Client: My target is a Sigma-70 family RNA polymerase sigma factor from an unclassified Enterococcus, possibly just one domain of it. The helical site mixes oily side chains with arginines and lysines. How does an 80-residue minibinder cover the oily part without burying those charges unpaired?

The target sequence is: MVLDESIIAALVAKDYNGLELLIDKYGLTILKTIHQILNRSEERSYQQEVENEVFYTIWKKSATYKPELAQFNTWILMITKNTAIDFKRKIIRNQKFQSVATLPEIRKESFPLEKEQFLDLLAILTFEDQLIFLKRYFYQEKIEDIAKDLALTNETVYNRLSRGRKKLKKELSNHE

The starting binder is: MRRFYLSVLALLFFQSFVRDAVAAGDDAVGLGLALIYFILQNVPPEDRPDVREFLAEQASRLTGVDQDEIERQYRRKFLR

Predicted structure:
Amino acid sequence: MVLDESIIAALVAKDYNGLELLIDKYGLTILKTIHQILNRSEERSYQQEVENEVFYTIWKKSATYKPELAQFNTWILMITKNTAIDFKRKIIRNQKFQSVATLPEIRKESFPLEKEQFLDLLAILTFEDQLIFLKRYFYQEKIEDIAKDLALTNETVYNRLSRGRKKLKKELSNHE
Amino acid sequence: MRRFYLSVLALLFFQSFVRDAVAAGDDAVGLGLALIYFILQNVPPEDRPDVREFLAEQASRLTGVDQDEIERQYRRKFLR
């Protein structure tokens, strides 16, 4: 079993072995996540490009990873989802310009709340607020510990959580 | 087996959201209803009534609002 710290150290050092270790440990998870987001037949041709972009982003930004803010698997998942969602939005926009009959995104049936599905819920929040919500609601961390980890006041964390919950309530309640 | 199974993590997630909204004096029932709707979109249609009933029970325990009222509000807001 390869420790995340070993993978991170190799990636930061720009050692090619770090990329091989990343693929060996997290490659299947990254691929599964991309395939779940880009799940339409017309999106399938972009899956390889998104995969490459994700690995390149992790390689490029590994030195900015801060273990006190998030576990490595969480950081990887956030990069993967954000990259895939950005591509999905580009694909939908192009189809909207060329076709008026764009179908809404259909989510795959699965267990209701794995980490990937939780992050889909949070997509309307900023990256920093997604991190706060993940720590609070997925990892069940205390607000004061989140505040310390992120160099924020308890009041700031409370306020961001409160505003984010209202945003999520409004977004989820506004269906058609 | 493709039968719906609500994981312990999904339950803790739901409870934590609603509990925080109650503690903050926010619209915890409204948030609970929205979360139930979100969860049900990932549940096979044949399992949705049972999952809805179970999550409404959890929301009732956390908010103190009667479960029948929570289910009535859900139908009004999300079903036609």

Consultant: The starting model does it with two kinds of contact. The binder's Phe13, Phe17 and Phe38 lie against hydrophobic residues, while its Asp20, Asp26 and Asp27 pair with the target's Arg136, Arg165 and Lys169, respectively. All structures and binding changes here are computed predictions, with no measurement to confirm them. Each binder mutant is compared with the parent, meaning the best design so far.

Client: What does Val8Glu do, in the binder's first helix?

Consultant: Val8 has no consistent contact with the target. The modelled interaction gets stronger, and this mutant becomes the parent. Glu8 finds no steady partner either, but the binder repositions: its Phe13 reaches the target's Phe138 and its Phe38 reaches Gln117, while its Phe78 leaves Ser173. Any benefit seems indirect.

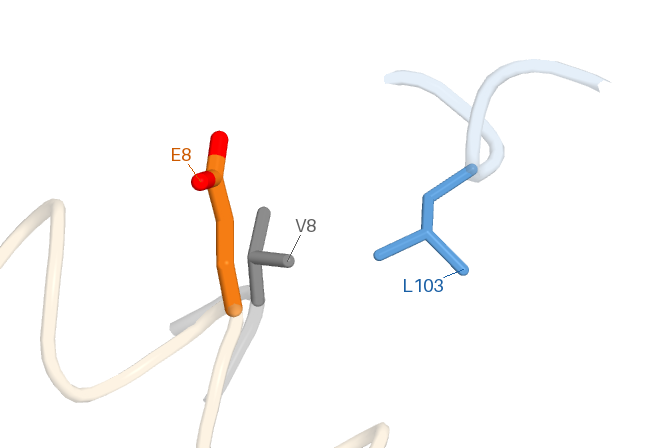
Val8Glu near the target's Leu103, with the old side chain gray, the new one orange and target residues blue. Here and below, any dashes link polar atoms that lie close in one sampled model; the discussion ignores those that don't recur across predictions.

Client: And Leu11Lys, in the same helix?

Consultant: Leu11 only grazes the target's Ile106. Predicted binding is about the same, so the parent stays. Lys11 makes no lasting contact, and the shifted pose trades one peripheral contact for another. This position probably contributes little.

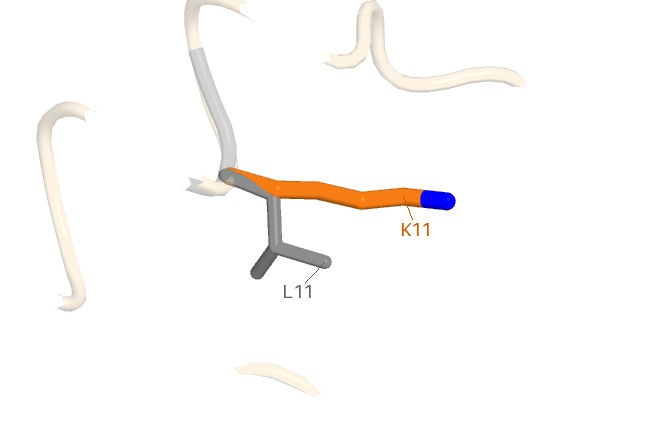
Leu11Lys, with no target residue near enough to be drawn.

Client: What about Glu8Ile together with Ala21Tyr?

Consultant: Both are in the first helix, where Glu8 has no steady partner and Ala21 brushes the target's Arg165. The modelled interaction gets much weaker, and both are dropped. No reliable pose emerges, so there are no new contacts to read. A tyrosine might crowd Arg165, but I can't separate that from the effect of Ile8.

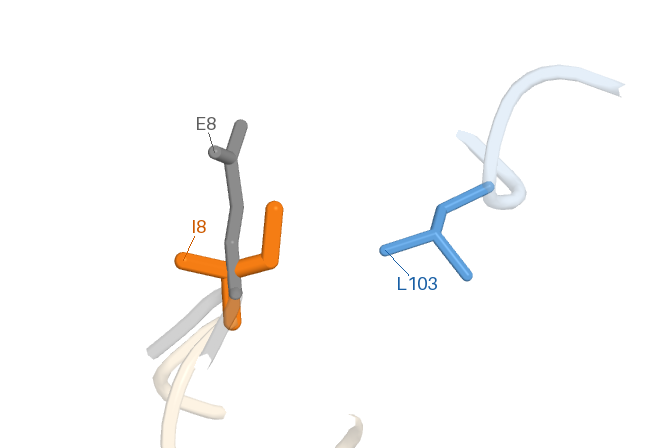
Glu8Ile laid onto the parent's pose, near the target's Leu103.

Client: How does Leu6Met fare?

Consultant: Leu6, in the binder's opening loop, has no regular partner. The modelled interaction holds level, and leucine stays. Met6 does rest on the target's Ile106 and makes a backbone hydrogen bond to Ser110, but contacts from a potentially mobile loop may be worth little.

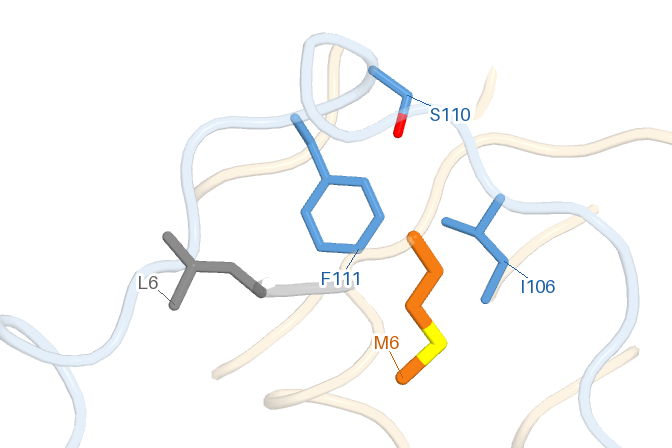
Leu6Met with the target's Ile106, Ser110 and Phe111.

Client: What happens with Phe38Tyr?

Consultant: Phe38, in the second helix, lies against the target's Gln117, Leu121 and Leu172. There is no real change in predicted binding, so it isn't adopted. Tyr38 keeps that packing and hydrogen-bonds to the backbone of Gln117. The bond may only repay the cost of taking the hydroxyl out of water.

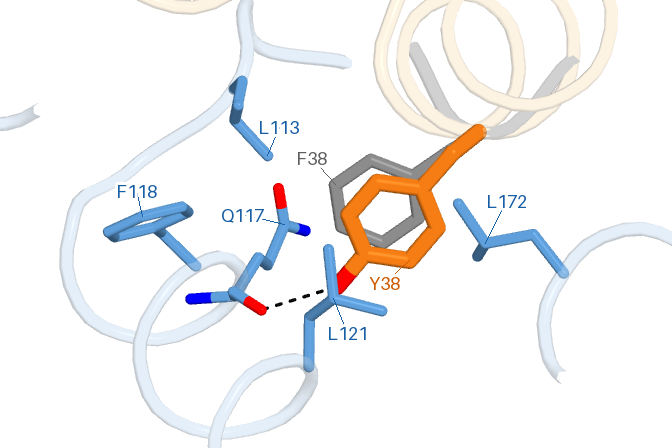
Phe38Tyr among the target's Leu113, Gln117, Phe118, Leu121 and Leu172.

Client: Suppose we combine Leu9Asn and Phe38Trp.

Consultant: Leu9, in the first helix, skims the target's Arg89 and Phe138, and Phe38 sits as before. This pair makes the modelled interaction stronger and gives us a new parent. Trp38 keeps the old partners and adds the target's Phe111 and Leu113, while Asn9 only brushes Leu113. The pose moves too, pairing the binder's Asp47 with the target's Arg107 and loosening some first-helix packing. The larger ring plausibly covers the oily patch better, though neither mutation is tested alone.

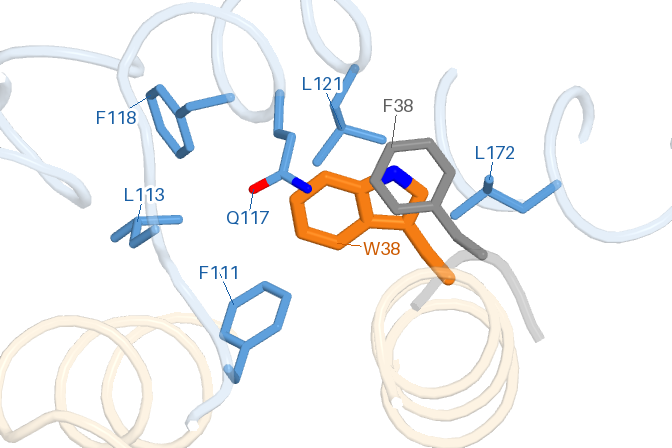
Phe38Trp with the target's Phe111, Leu113, Gln117, Phe118, Leu121 and Leu172.

Client: Where does Phe13Leu with Leu31Glu take us?

Consultant: The binder's Phe13, in the first helix, touches the target's Leu113, Phe118, Leu121 and Tyr137. Its Leu31, in the second, lies along Arg165 and Lys169. The modelled interaction strengthens, so both mutations join the parent.

Glu31 keeps that packing and adds a salt bridge to Arg165. An acid should suit this spot, since its carbon stem can rest on the basic side chains while its tip pairs with a charge. Leu13 retains only Phe118 and Tyr137. As the pose adjusts, the binder's Trp38 gains the target's Phe118, and the Arg107 salt bridge goes. The smaller leucine may leave room for tryptophan, but the credit belongs to the pair.

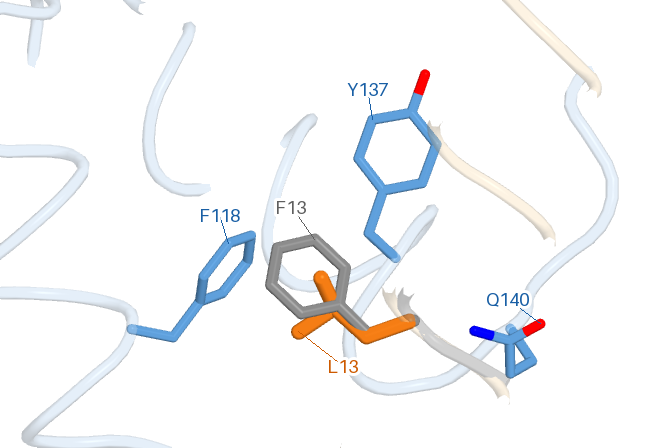
Phe13Leu beside the target's Phe118, Tyr137 and Gln140.

Client: What do you expect from Asp27Ser plus Trp38Tyr?

Consultant: Asp27, in the loop before the second helix, forms a salt bridge with the target's Lys169. Trp38 covers the target's Gln117, Phe118, Leu121 and Leu172. Here the modelled interaction is far weaker, and the parent stands. Ser27 scarcely reaches Lys169, and Tyr38 loses Phe118 despite hydrogen-bonding to the Gln117 backbone. Both the lost charge pair and the smaller ring could matter, in unknown proportions.

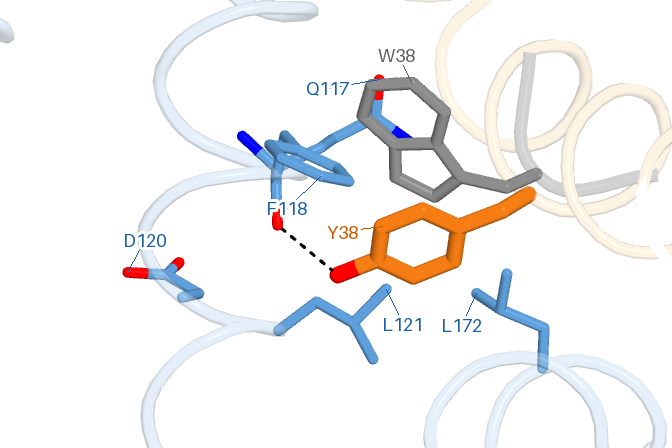
Trp38Tyr with the target's Gln117, Phe118, Asp120, Leu121 and Leu172.

Client: And Val51Ala with Phe78Ile, further along the binder?

Consultant: Val51, in the third helix, has no stable target contact, and Phe78, in the fourth, leans on the target's Ser173. The prediction hardly moves, so neither is kept. Ala51 remains without a partner, while Ile78 exchanges that packing for a backbone hydrogen bond to the target's His175. This edge apparently doesn't require an aromatic ring.

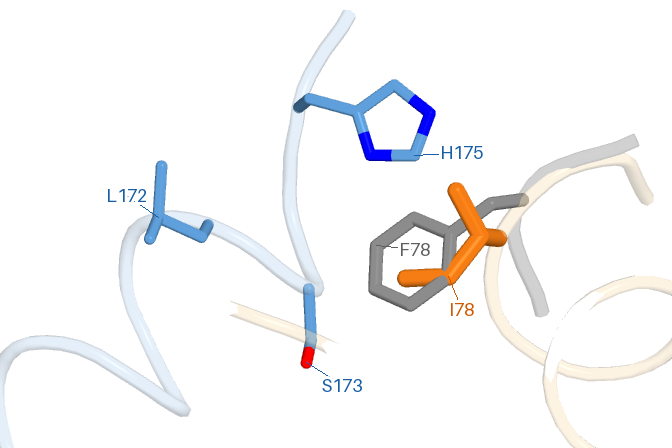
Phe78Ile near the target's Leu172, Ser173 and His175.

Client: How about Ala34Gln and Pro44Ile?

Consultant: Ala34, in the second helix, fits against the target's Lys169 and Leu172, whereas Pro44, in the following loop, has no steady partner. Together the mutations weaken the modelled interaction and are discarded. Gln34 touches the same residues and Ile44 gains none, but the pose shifts and the binder's Trp38 loses Leu172. Glutamine may be too bulky here, although replacing proline could also alter the loop.

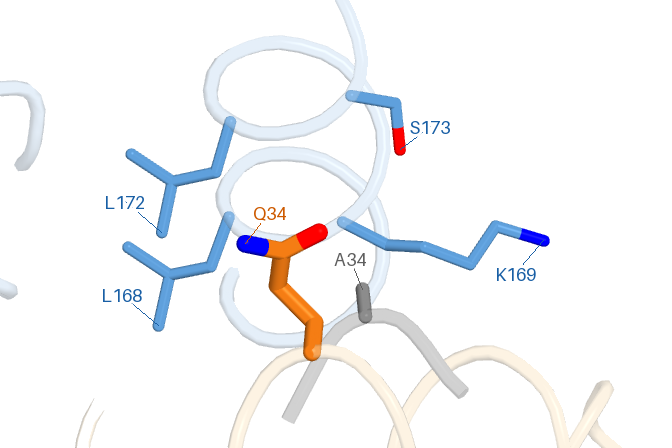
Ala34Gln against the target's Leu168, Lys169, Leu172 and Ser173.

Client: What does Glu8Ala show?

Consultant: Glu8 still lacks a settled partner. With alanine, the modelled interaction is essentially unchanged, and Glu8 stays. Ala8 meets the target's Phe55 in a shifted pose. So the earlier gain probably doesn't depend on negative charge, and the contacts leave it unexplained.

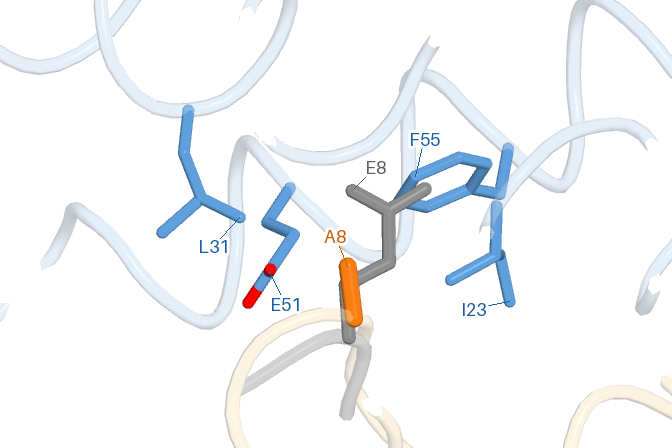
Glu8Ala with the target's Ile23, Leu31, Glu51 and Phe55.

Client: And Phe4Ser, in the opening loop?

Consultant: Phe4 holds nothing consistently. Predicted binding comes out similar, leaving the parent in place. Ser4 just grazes the target's Glu109, so the ring seems dispensable.

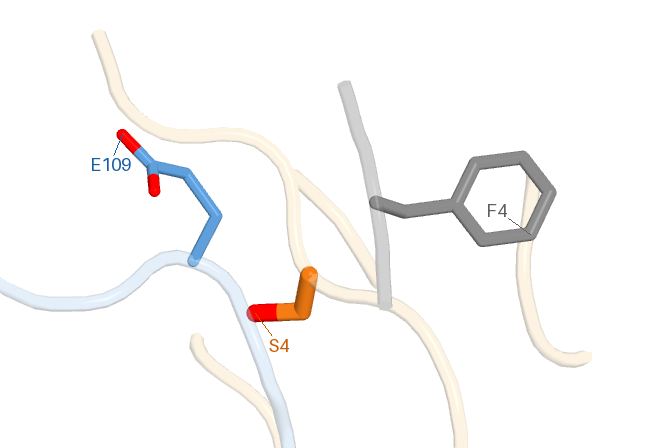
Phe4Ser near the target's Glu109.

Client: What if we shorten a side chain with Glu31Asp?

Consultant: Glu31 lies along the target's Arg165 and Lys169 and pairs with the arginine. The modelled interaction is neither stronger nor weaker, and glutamate remains. Asp31 gives up the packing but forms salt bridges to both residues. That suggests charge matters more here than exact length.

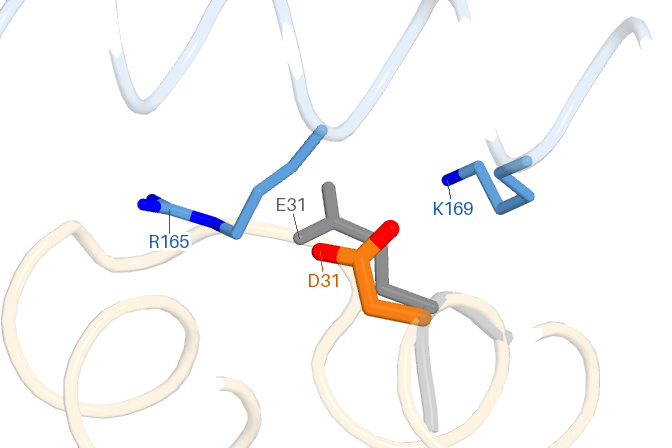
Glu31Asp facing the target's Arg165 and Lys169.

Client: What comes of Asn9Tyr?

Consultant: Asn9 now lightly touches the target's Glu114. Tyrosine leaves the modelled interaction about where it is and isn't retained. Tyr9 finds no steady contact, so its extra surface apparently goes unused.

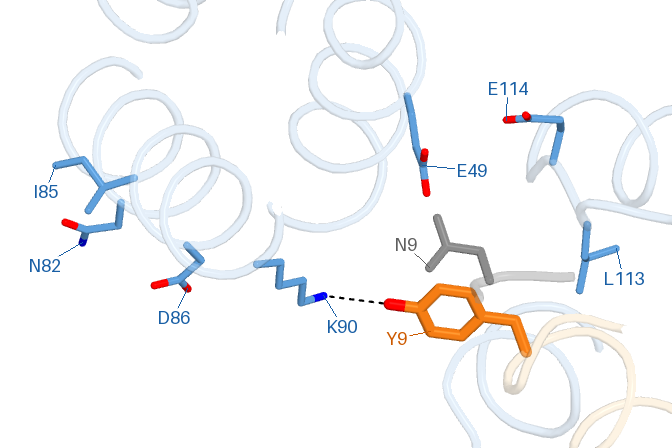
Asn9Tyr with nearby target residues including Asn82, Leu113 and Glu114.

Client: And Glu8Ser alongside Asn9Ser?

Consultant: Between them, the old residues offer only Asn9's brush with the target's Glu114. Predicted binding stays level, as does the choice of parent. In a shifted pose, both serines hydrogen-bond to the target's Glu51, and Ser8 rests on its Phe55. Such bonds may simply replace bonds to water.

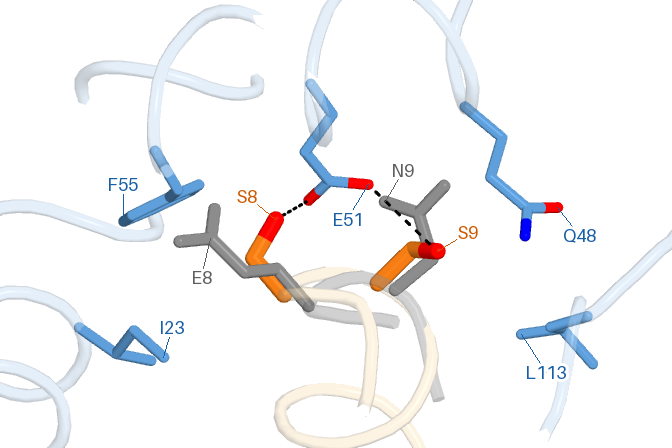
Glu8Ser and Asn9Ser with the target's Ile23, Gln48, Glu51, Phe55 and Leu113.

Client: How does Tyr5Phe do with Asn9Ser?

Consultant: Tyr5, in the opening loop, has no steady contact in this parent, and Asn9 grazes the target's Glu114. The modelled interaction shows no clear change, so we keep neither. Phe5 lies against the target's Arg107 and Ser110 and makes a backbone-to-backbone hydrogen bond with Phe111, while Ser9 skims Leu113. These contacts may be too changeable to add much.

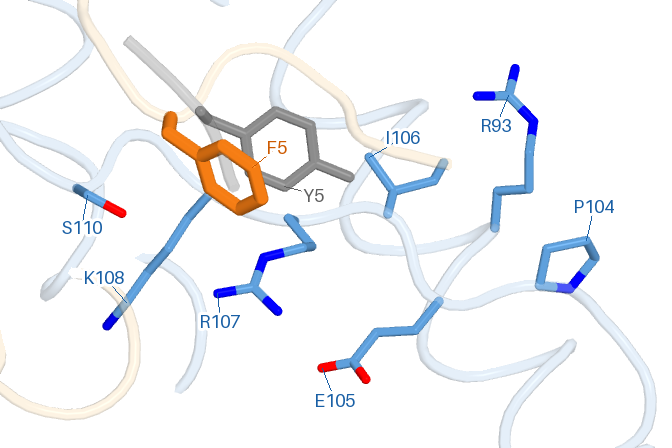
Tyr5Phe beside target residues including Ile106, Arg107 and Ser110.

Client: What about Phe4Met with Pro44Lys?

Consultant: Neither loop residue has a regular partner. Binding is predicted to be much the same, and the parent carries on. Met4 stays unengaged, and Lys44 just reaches the target's Ser110. Proline thus seems replaceable, which points tentatively to Gln34 in the earlier loss, though isoleucine at 44 could behave differently from lysine.

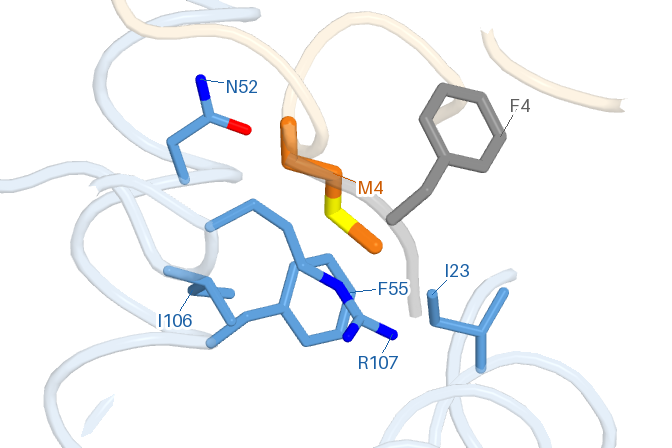
Phe4Met with the target's Ile23, Asn52, Phe55, Ile106 and Arg107.

Client: And Leu6Val?

Consultant: Leu6 has no dependable target contact. The modelled interaction is comparable, so leucine stays. Val6 makes only glancing contact with the target's Phe111. As with methionine, the position seems to matter little.

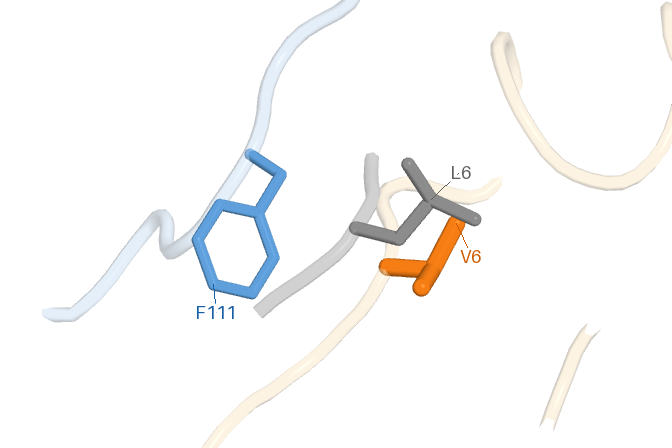
Leu6Val near the target's Phe111.

Client: Which design comes out best overall?

Consultant: The one carrying Val8Glu, Leu9Asn, Phe13Leu, Leu31Glu and Phe38Trp. Its modelled interaction is far stronger than the starting binder's, and its interface is predicted with confidence.

Its sequence is: MRRFYLSENALLLFQSFVRDAVAAGDDAVGEGLALIYWILQNVPPEDRPDVREFLAEQASRLTGVDQDEIERQYRRKFLR

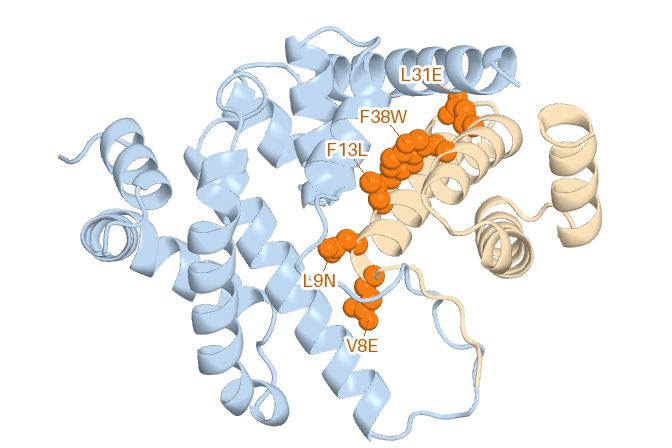
The final complex, with the target pale blue, the binder pale orange and the side chains that differ from the start as orange spheres.

Client: So what does this target want from a binder?

Consultant: The predictions favor a hydrophobic center bordered by acids. At binder position 38, they favor a large ring, with tryptophan covering the target's Gln117, Phe118, Leu121 and Leu172. Beside it, the binder's Leu13 meets Phe118 and Tyr137, its Phe17 meets Tyr137, Arg165 and Leu168, and its small Ala34 fits against Lys169 and Leu172.

The basic border calls for the binder's Asp20 facing Arg136, Asp26 facing Arg165 and Lys166, Asp27 facing Lys169, and either acid at 31 facing Arg165. The binder's Ser16 and Asn42 add hydrogen bonds to the target's Gln140 and Gln117. Positions 16, 17, 20, 26 and 42 are never mutated, so their roles rest on the models alone.

Avoid bulk at binder positions 21 and 34, and avoid losing the charge at 27 while shrinking the ring at 38, bearing in mind that these warnings come from paired mutations. Extra contacts from the opening loop bring little predicted gain. The models favor covering the oily patch closely and giving the positive charges beside it acidic partners.